The target is a toxin from Methylopila.

Target sequence: MAYRTTAAAKADLFALFRYGVENFGVAKADAYFSDLLDALDLVSDAPGVGVARPELDPPCRVLFHRLHAIYYGVESDGGVLILRVLHATRDWRRHL

Starting binder sequence: SRERERKKQAFIAMLEAAADRLGVSPEEKERYLQAVRSGEDMEDVLFEFVANAPKKEERSRAFIKLLRKIDGI

Here is the predicted structure of the unmutated complex.
Amino acid sequence: MAYRTTAAAKADLFALFRYGVENFGVAKADAYFSDLLDALDLVSDAPGVGVARPELDPPCRVLFHRLHAIYYGVESDGGVLILRVLHATRDWRRHL
Amino acid sequence: SRERERKKQAFIAMLEAAADRLGVSPEEKERYLQAVRSGEDMEDVLFEFVANAPKKEERSRAFIKLLRKIDGI
Repeated sequence: MAYRTTAAAKADLFALFRYGVENFGVAKADAYFSDLLDALDLVSDAPGVGVARPELDPPCRVLFHRLHAIYYGVESDGGVLILRVLHATRDWRRHL
Repeated sequence: SRERERKKQAFIAMLEAAADRLGVSPEEKERYLQAVRSGEDMEDVLFEFVANAPKKEERSRAFIKLLRKIDGI
């Protein structure tokens, strides 16, 4: 199992893809989403790539990928849980 | 409803074809199809399918096509 996602993270991913199709067209949205899925795979394979944010609630790690920040935690079994995928200029707390 | 069932059957047919194109094993393909048949949320199944597909370069296209089927045409 590569990684798990919260319901909020799934909604984030669906919304950003739909937004991309509506505003930039299918080809660009497809390319961006493909790169984003590769970034999620990277986080799962090497959880240390993100910056630790122990002050956040829940404490998590953040990887910035292009226009988005991927918020994730490492679970007790060693698995990665994707918490949110938010536009990089937005405050994590305002979008929880 | 009859429309909801028709959407479900169309999604299943497209998912089967996408699984073949993306190199998903027959065992995993059947697991995804059975999950949908048994009533699991089609969006949840779609995300798991795309996240774990072996041929990563075509995942986004498969995602687009299947999501449009869920949303209705």

Every structure here is a prediction, and every statement about binding is inferred from those predictions, not measured.

## Round 1: K56F

Q: Binder loop residue K56 forms a salt bridge with target D41. What does K56F do?

A: The modelled interaction gets weaker, and the starting design remains the reference. The variant cannot be placed reliably on the target, perhaps because an uncharged ring cannot pair with an aspartate.

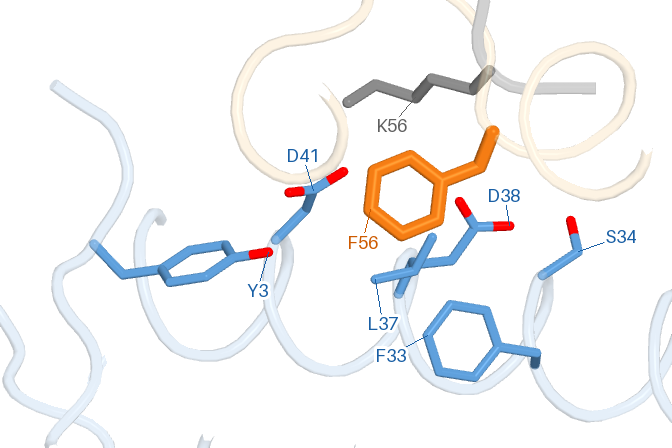
K56F near target L37, D38 and D41, with the old side chain gray, the new one orange and target residues blue. Only one of the repeated predictions is pictured each time, with dashes for its possible hydrogen bonds; the description keeps to bonds found in a majority of the models.

## Round 2: F63I

Q: In binder helix 4, F63 lies against target F14, F17 and F33. How does the smaller side chain of F63I fare?

A: It ranks about the same and is not kept. I63 reaches only F17, and the binder shifts, losing its salt bridges to target D41 but gaining packing against K10, F14 and L37. These changes may offset each other.

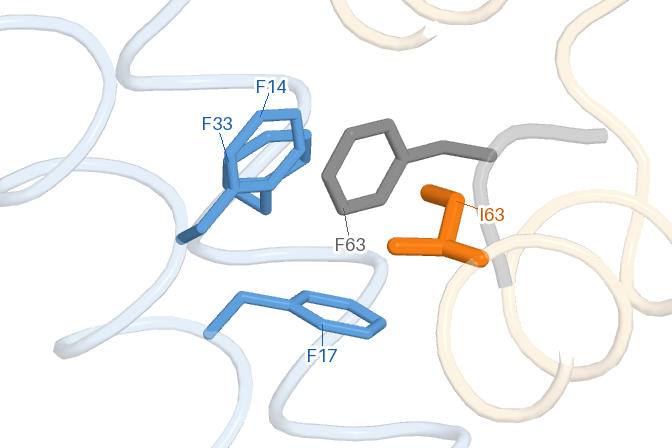
F63I with target F14, F17 and F33.

## Round 3: I64L

Q: Next door, binder I64 touches target F17 and D30. Does I64L matter?

A: Predicted affinity rises, making this the new reference. L64 keeps F17 and leaves D30, while binder L46 now meets target F14. Leucine's shape may suit the aromatic patch better and keep nonpolar atoms away from an acid.

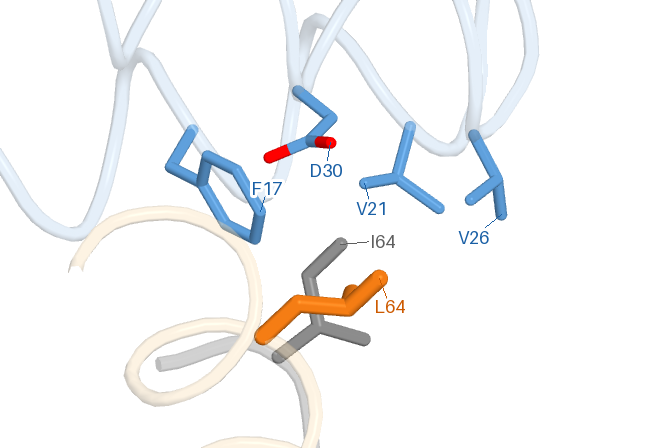
I64L with target F17, V21, V26 and D30.

## Round 4: D71Q

Q: D71, in binder helix 4, pairs with target R18. What follows from D71Q?

A: Predicted affinity falls sharply, so the reference stands. No dependable binding arrangement emerges. Glutamine can hydrogen-bond, but the arginine probably needs a negative partner.

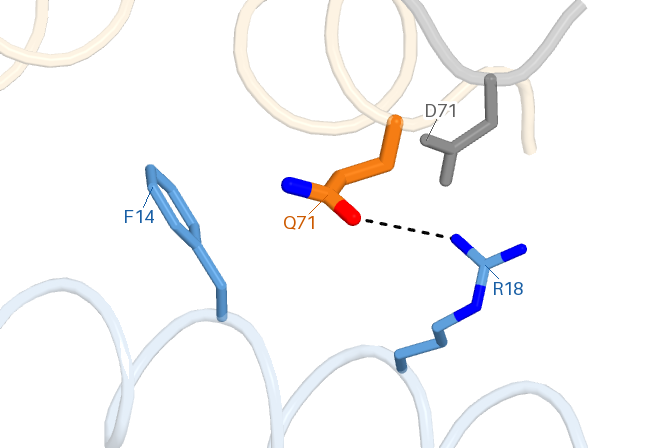
D71Q with target F14 and R18.

## Round 5: R59Q

Q: R59, in binder helix 4, forms salt bridges with target D38 and D41, rests on L37 and hydrogen-bonds to its backbone. What about R59Q?

A: By the model, this variant is much less likely to bind, and it is dropped. Its placement is uncertain, plausibly because a shorter, neutral side chain cannot balance the two aspartates.

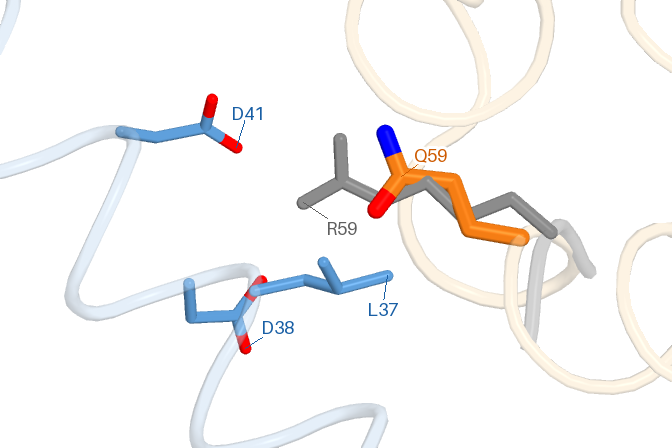
R59Q with target L37, D38 and D41.

## Round 6: F47W

Q: F47, in binder helix 3, sits against target Y3, T5, L13 and F14. How does the larger ring of F47W fare?

A: The modelled interaction gets much stronger, and the reference takes on W47. It keeps those contacts, adds target K10, L37 and L40, and hydrogen-bonds to T5. Binder V50 also reaches L37. Tryptophan appears to fill this largely nonpolar site more completely, with a ring NH that phenylalanine lacks.

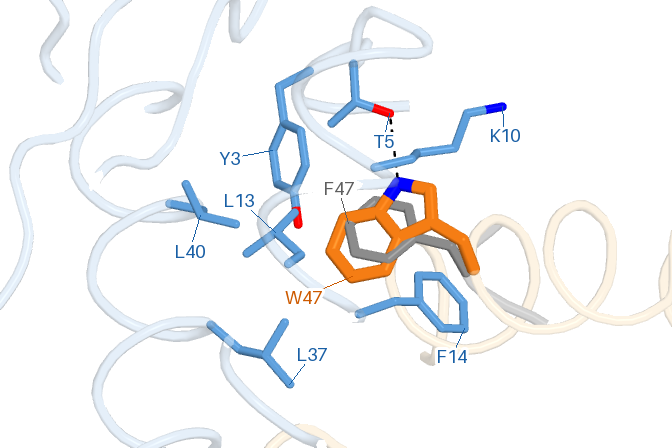
F47W with target Y3, T5, K10, L13, F14, L37 and L40.

## Round 7: R68Q

Q: R68, in binder helix 4, only grazes target V26. What does R68Q change?

A: The design ranks better and becomes the reference. Q68 has no lasting target contact, and binder R59 loses its hydrogen bond to the backbone of target L37. The contacts do not explain the gain.

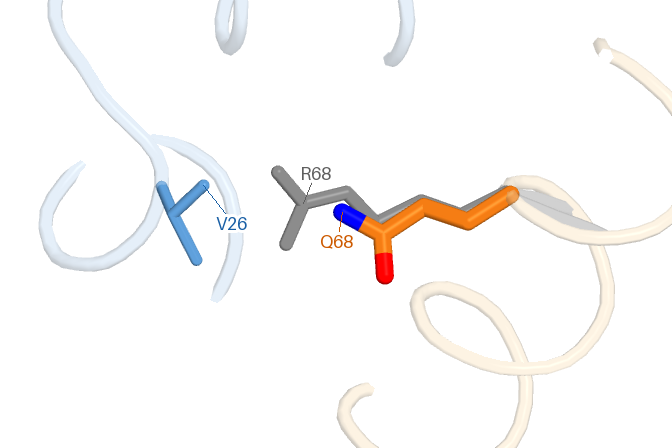
R68Q with target V26.

## Round 8: L46Y

Q: L46, in binder helix 3, leans on target F14. What happens with L46Y?

A: Predicted affinity decreases greatly, so L46 stays. Y46 makes no consistent contact. Binder E43 loses target F14 and R18, and binder W47 loses Y3, despite some new packing elsewhere. The bulkier, more polar tyrosine may unsettle this part of the helix.

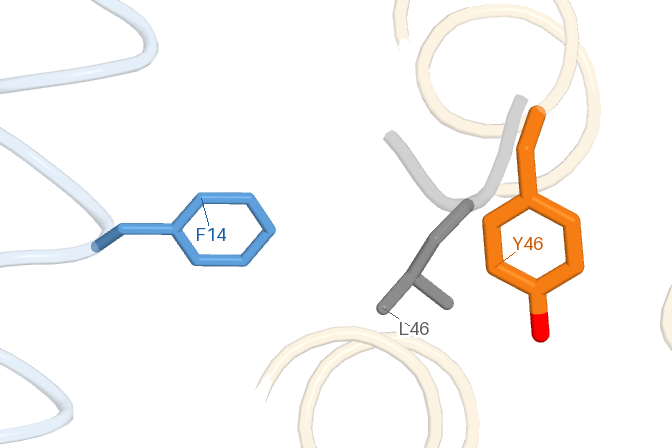
L46Y with target F14.

## Round 9: A17E/E57D

Q: Neither binder A17, in helix 1, nor binder E57, in a loop, has a persistent target contact. What does A17E/E57D do?

A: Predicted affinity increases, and both substitutions join the reference. Neither new residue holds a target contact, so the interface offers no explanation, and neither can be credited alone.

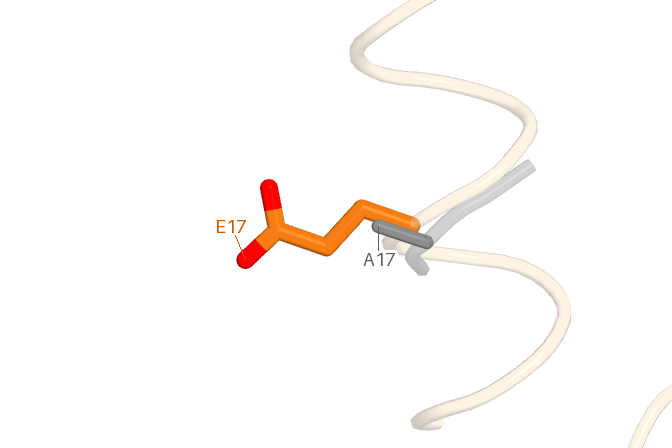
A17E, with no target residue near enough to draw.

## Round 10: E43K/F63I

Q: E43, in binder helix 3, touches target F14 and pairs with R18, while binder F63 meets target F14, F17 and F33. How does E43K/F63I fare?

A: It ranks far worse and is discarded, with no reliable placement on the target. Lysine facing R18 could turn attraction into repulsion. F63I alone changed little in round 2, which casts suspicion on E43K, but that was a different background and E43K is not isolated.

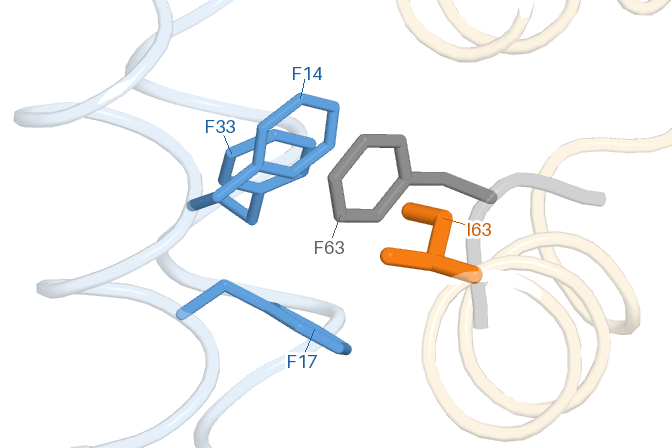
F63I with target F14, F17 and F33.

## Round 11: A51K

Q: A51, in binder helix 3, touches target Y3. What comes of A51K?

A: Predicted affinity holds about level, and the reference is unchanged. K51 keeps the contact and hydrogen-bonds to the backbone of Y3. That bond may be worth little if water can supply it equally well.

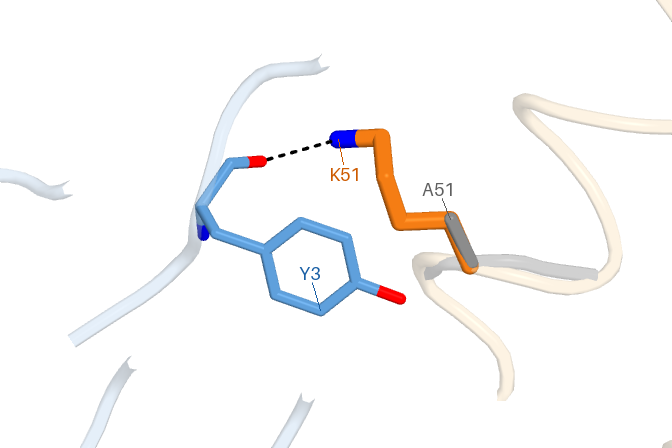
A51K with target Y3.

## Round 12: K56M/D71Q

Q: Binder K56 now just brushes target D41, while binder D71 still pairs with target R18. What is the effect of K56M/D71Q?

A: The modelled interaction gets far weaker, and neither substitution is kept. The complex has no well-defined arrangement. Given round 4, losing the acid at 71 may be enough, leaving the role of K56M unknown.

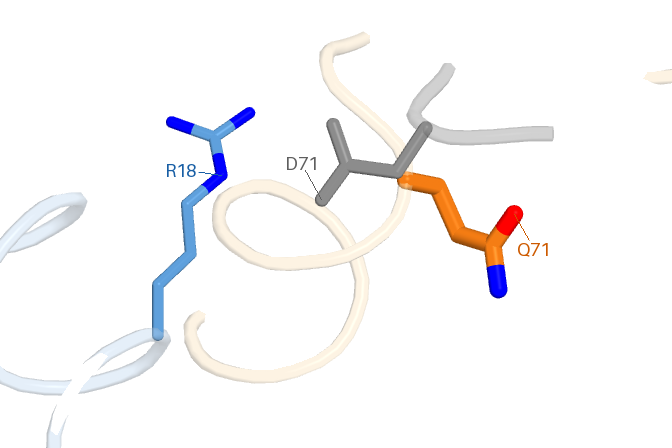
D71Q with target R18.

## Round 13: R59K

Q: Binder R59 rests on target L37 and bridges D38 and D41. What happens with R59K, which keeps the charge?

A: Predicted affinity falls steeply, so R59 remains. The model cannot settle on how the variant sits. Charge alone seems insufficient: arginine's longer reach and broad guanidinium group may be needed to engage both acids.

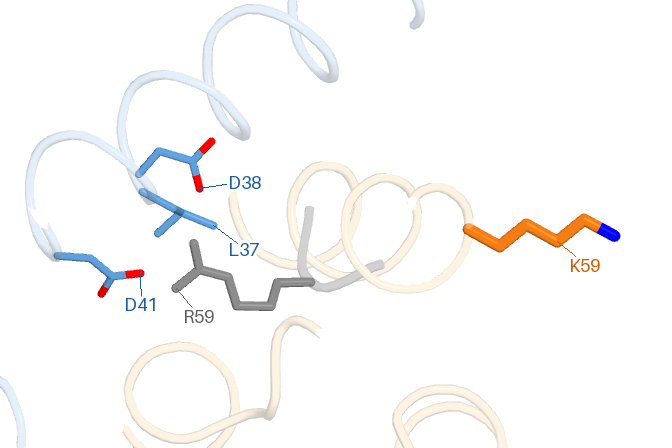
R59K with target L37, D38 and D41.

## Round 14: D44E/R59A

Q: D44, in binder helix 3, pairs with target K10, and binder R59 engages target L37, D38 and D41. What about D44E/R59A?

A: The pair is much less likely to bind, by the model, and is set aside. E44 keeps the salt bridge and also lies against K10, whereas A59 holds no contact. Losing the arginine is the likelier cause, although this round cannot separate the two.

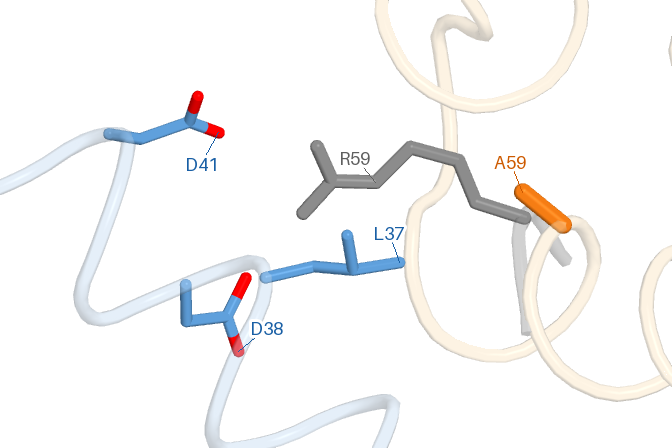
R59A with target L37, D38 and D41.

## Round 15: R61S

Q: R61, in binder helix 4, makes only slight contact with target D30. Does R61S matter?

A: The ranking hardly moves, and the reference stays. S61 hydrogen-bonds to D30 through its backbone, which any ordinary side chain could allow. The arginine seems to contribute little.

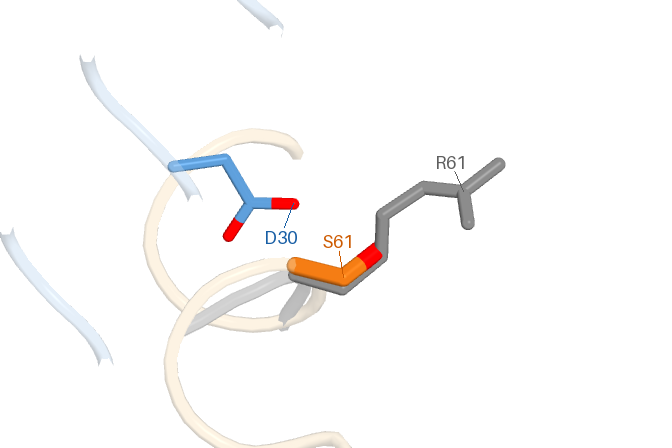
R61S with target D30.

## Round 16: S60N/D71I

Q: S60, in binder helix 4, hydrogen-bonds to the side chain and backbone of target D30 and touches F33 and S34. Binder D71 pairs with target R18. What does S60N/D71I do?

A: Predicted affinity decreases substantially, and the pair is not adopted. The binder shifts: N60 hydrogen-bonds to target S34 and D38 and touches L37, while I71 lies against F17 and R18. Both salt bridges to R18 disappear, as do binder W47's bond to T5 and binder L46's contact with F14. New packing apparently cannot compensate, though either substitution could be responsible.

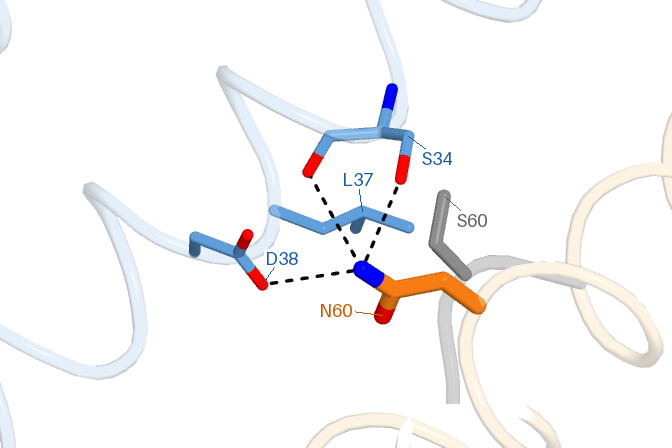
S60N with target S34, L37 and D38.

## Round 17: R61Q

Q: Binder R61 lies at the edge of target D30. How does R61Q fare?

A: The modelled interaction is essentially unchanged, so R61 stays. Q61 touches D30 and hydrogen-bonds to it through both backbone and side chain. As with serine, extra bonding here seems to count for little.

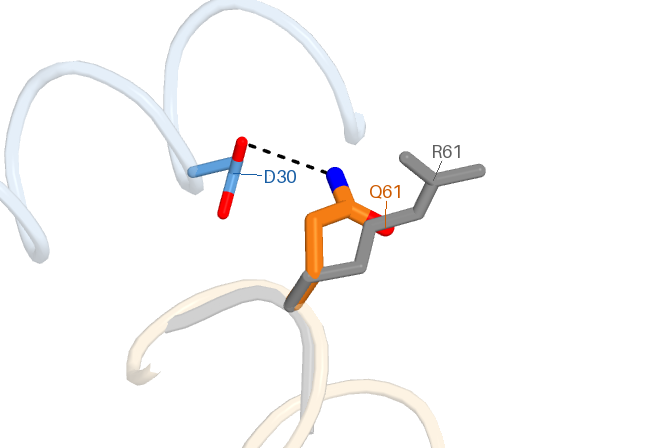
R61Q with target D30.

## Round 18: R59W

Q: Binder R59 combines packing on target L37 with salt bridges to D38 and D41. What results from R59W?

A: It ranks much worse and is dropped. No trustworthy complex is predicted. Tryptophan might cover the leucine, but it offers the acids no charge.

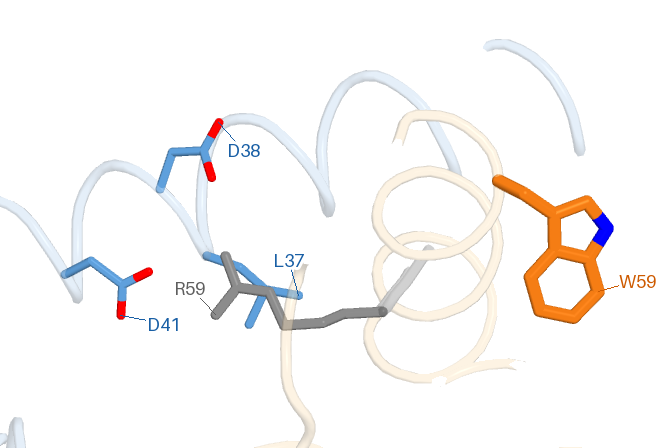
R59W with target L37, D38 and D41.

## Round 19: D44E

Q: Binder D44 forms a salt bridge with target K10. What does D44E do by itself?

A: Predicted affinity is about the same, and the reference stands. E44 keeps the bridge and adds packing against K10, whose flexible side chain can probably meet either acid. This points to R59A as the source of the loss in round 14.

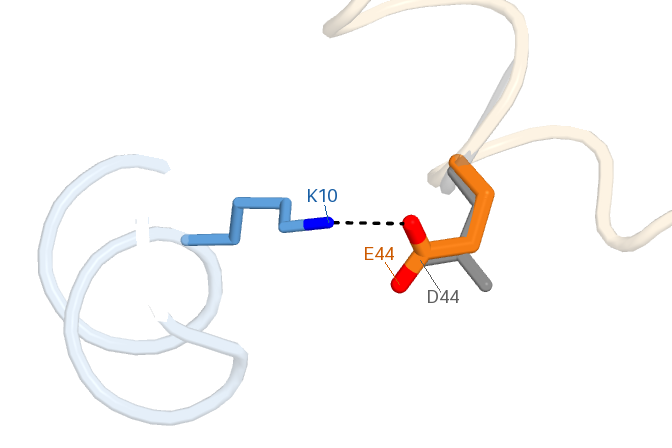
D44E with target K10.

## What the target wants

The best design is the round 9 reference, carrying A17E/F47W/E57D/I64L/R68Q. It ranks far better than the start, and its interface is predicted with confidence.

Final binder sequence: SRERERKKQAFIAMLEEAADRLGVSPEEKERYLQAVRSGEDMEDVLWEFVANAPKKDERSRAFLKLLQKIDGI

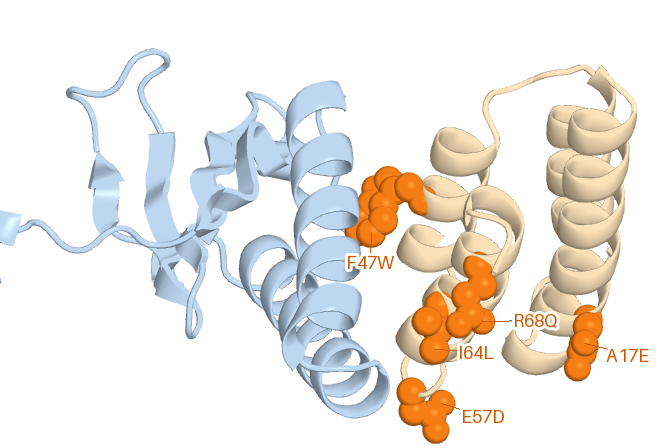
The final complex, with the target pale blue, the binder pale orange and side chains that differ from the start as orange spheres.

The predictions favor a nonpolar center presented by binder helices 3 and 4. Tryptophan at binder 47, the largest gain, fills the site around target Y3, L13, F14, L37 and L40 and hydrogen-bonds to T5. Binder L46, F63, L64 and L67 cover the aromatic patch of target F14, F17 and F33. Leucine is preferred to tyrosine at 46 and to isoleucine at 64.

Around that center, the predictions favor matched charges: arginine specifically at binder 59 for target D38 and D41, aspartate at binder 71 for target R18, and either acid at binder 44 for target K10. Binder E43 and S60 are sensible to keep, though they are changed only in pairs. Binder positions 51 and 61 tolerate the substitutions tried, and their extra hydrogen bonds bring no clear predicted gain.

The changes to avoid, by the model, are replacing binder R59 even with lysine, removing the acids that face target R18, and putting an aromatic ring at binder 46 or 56.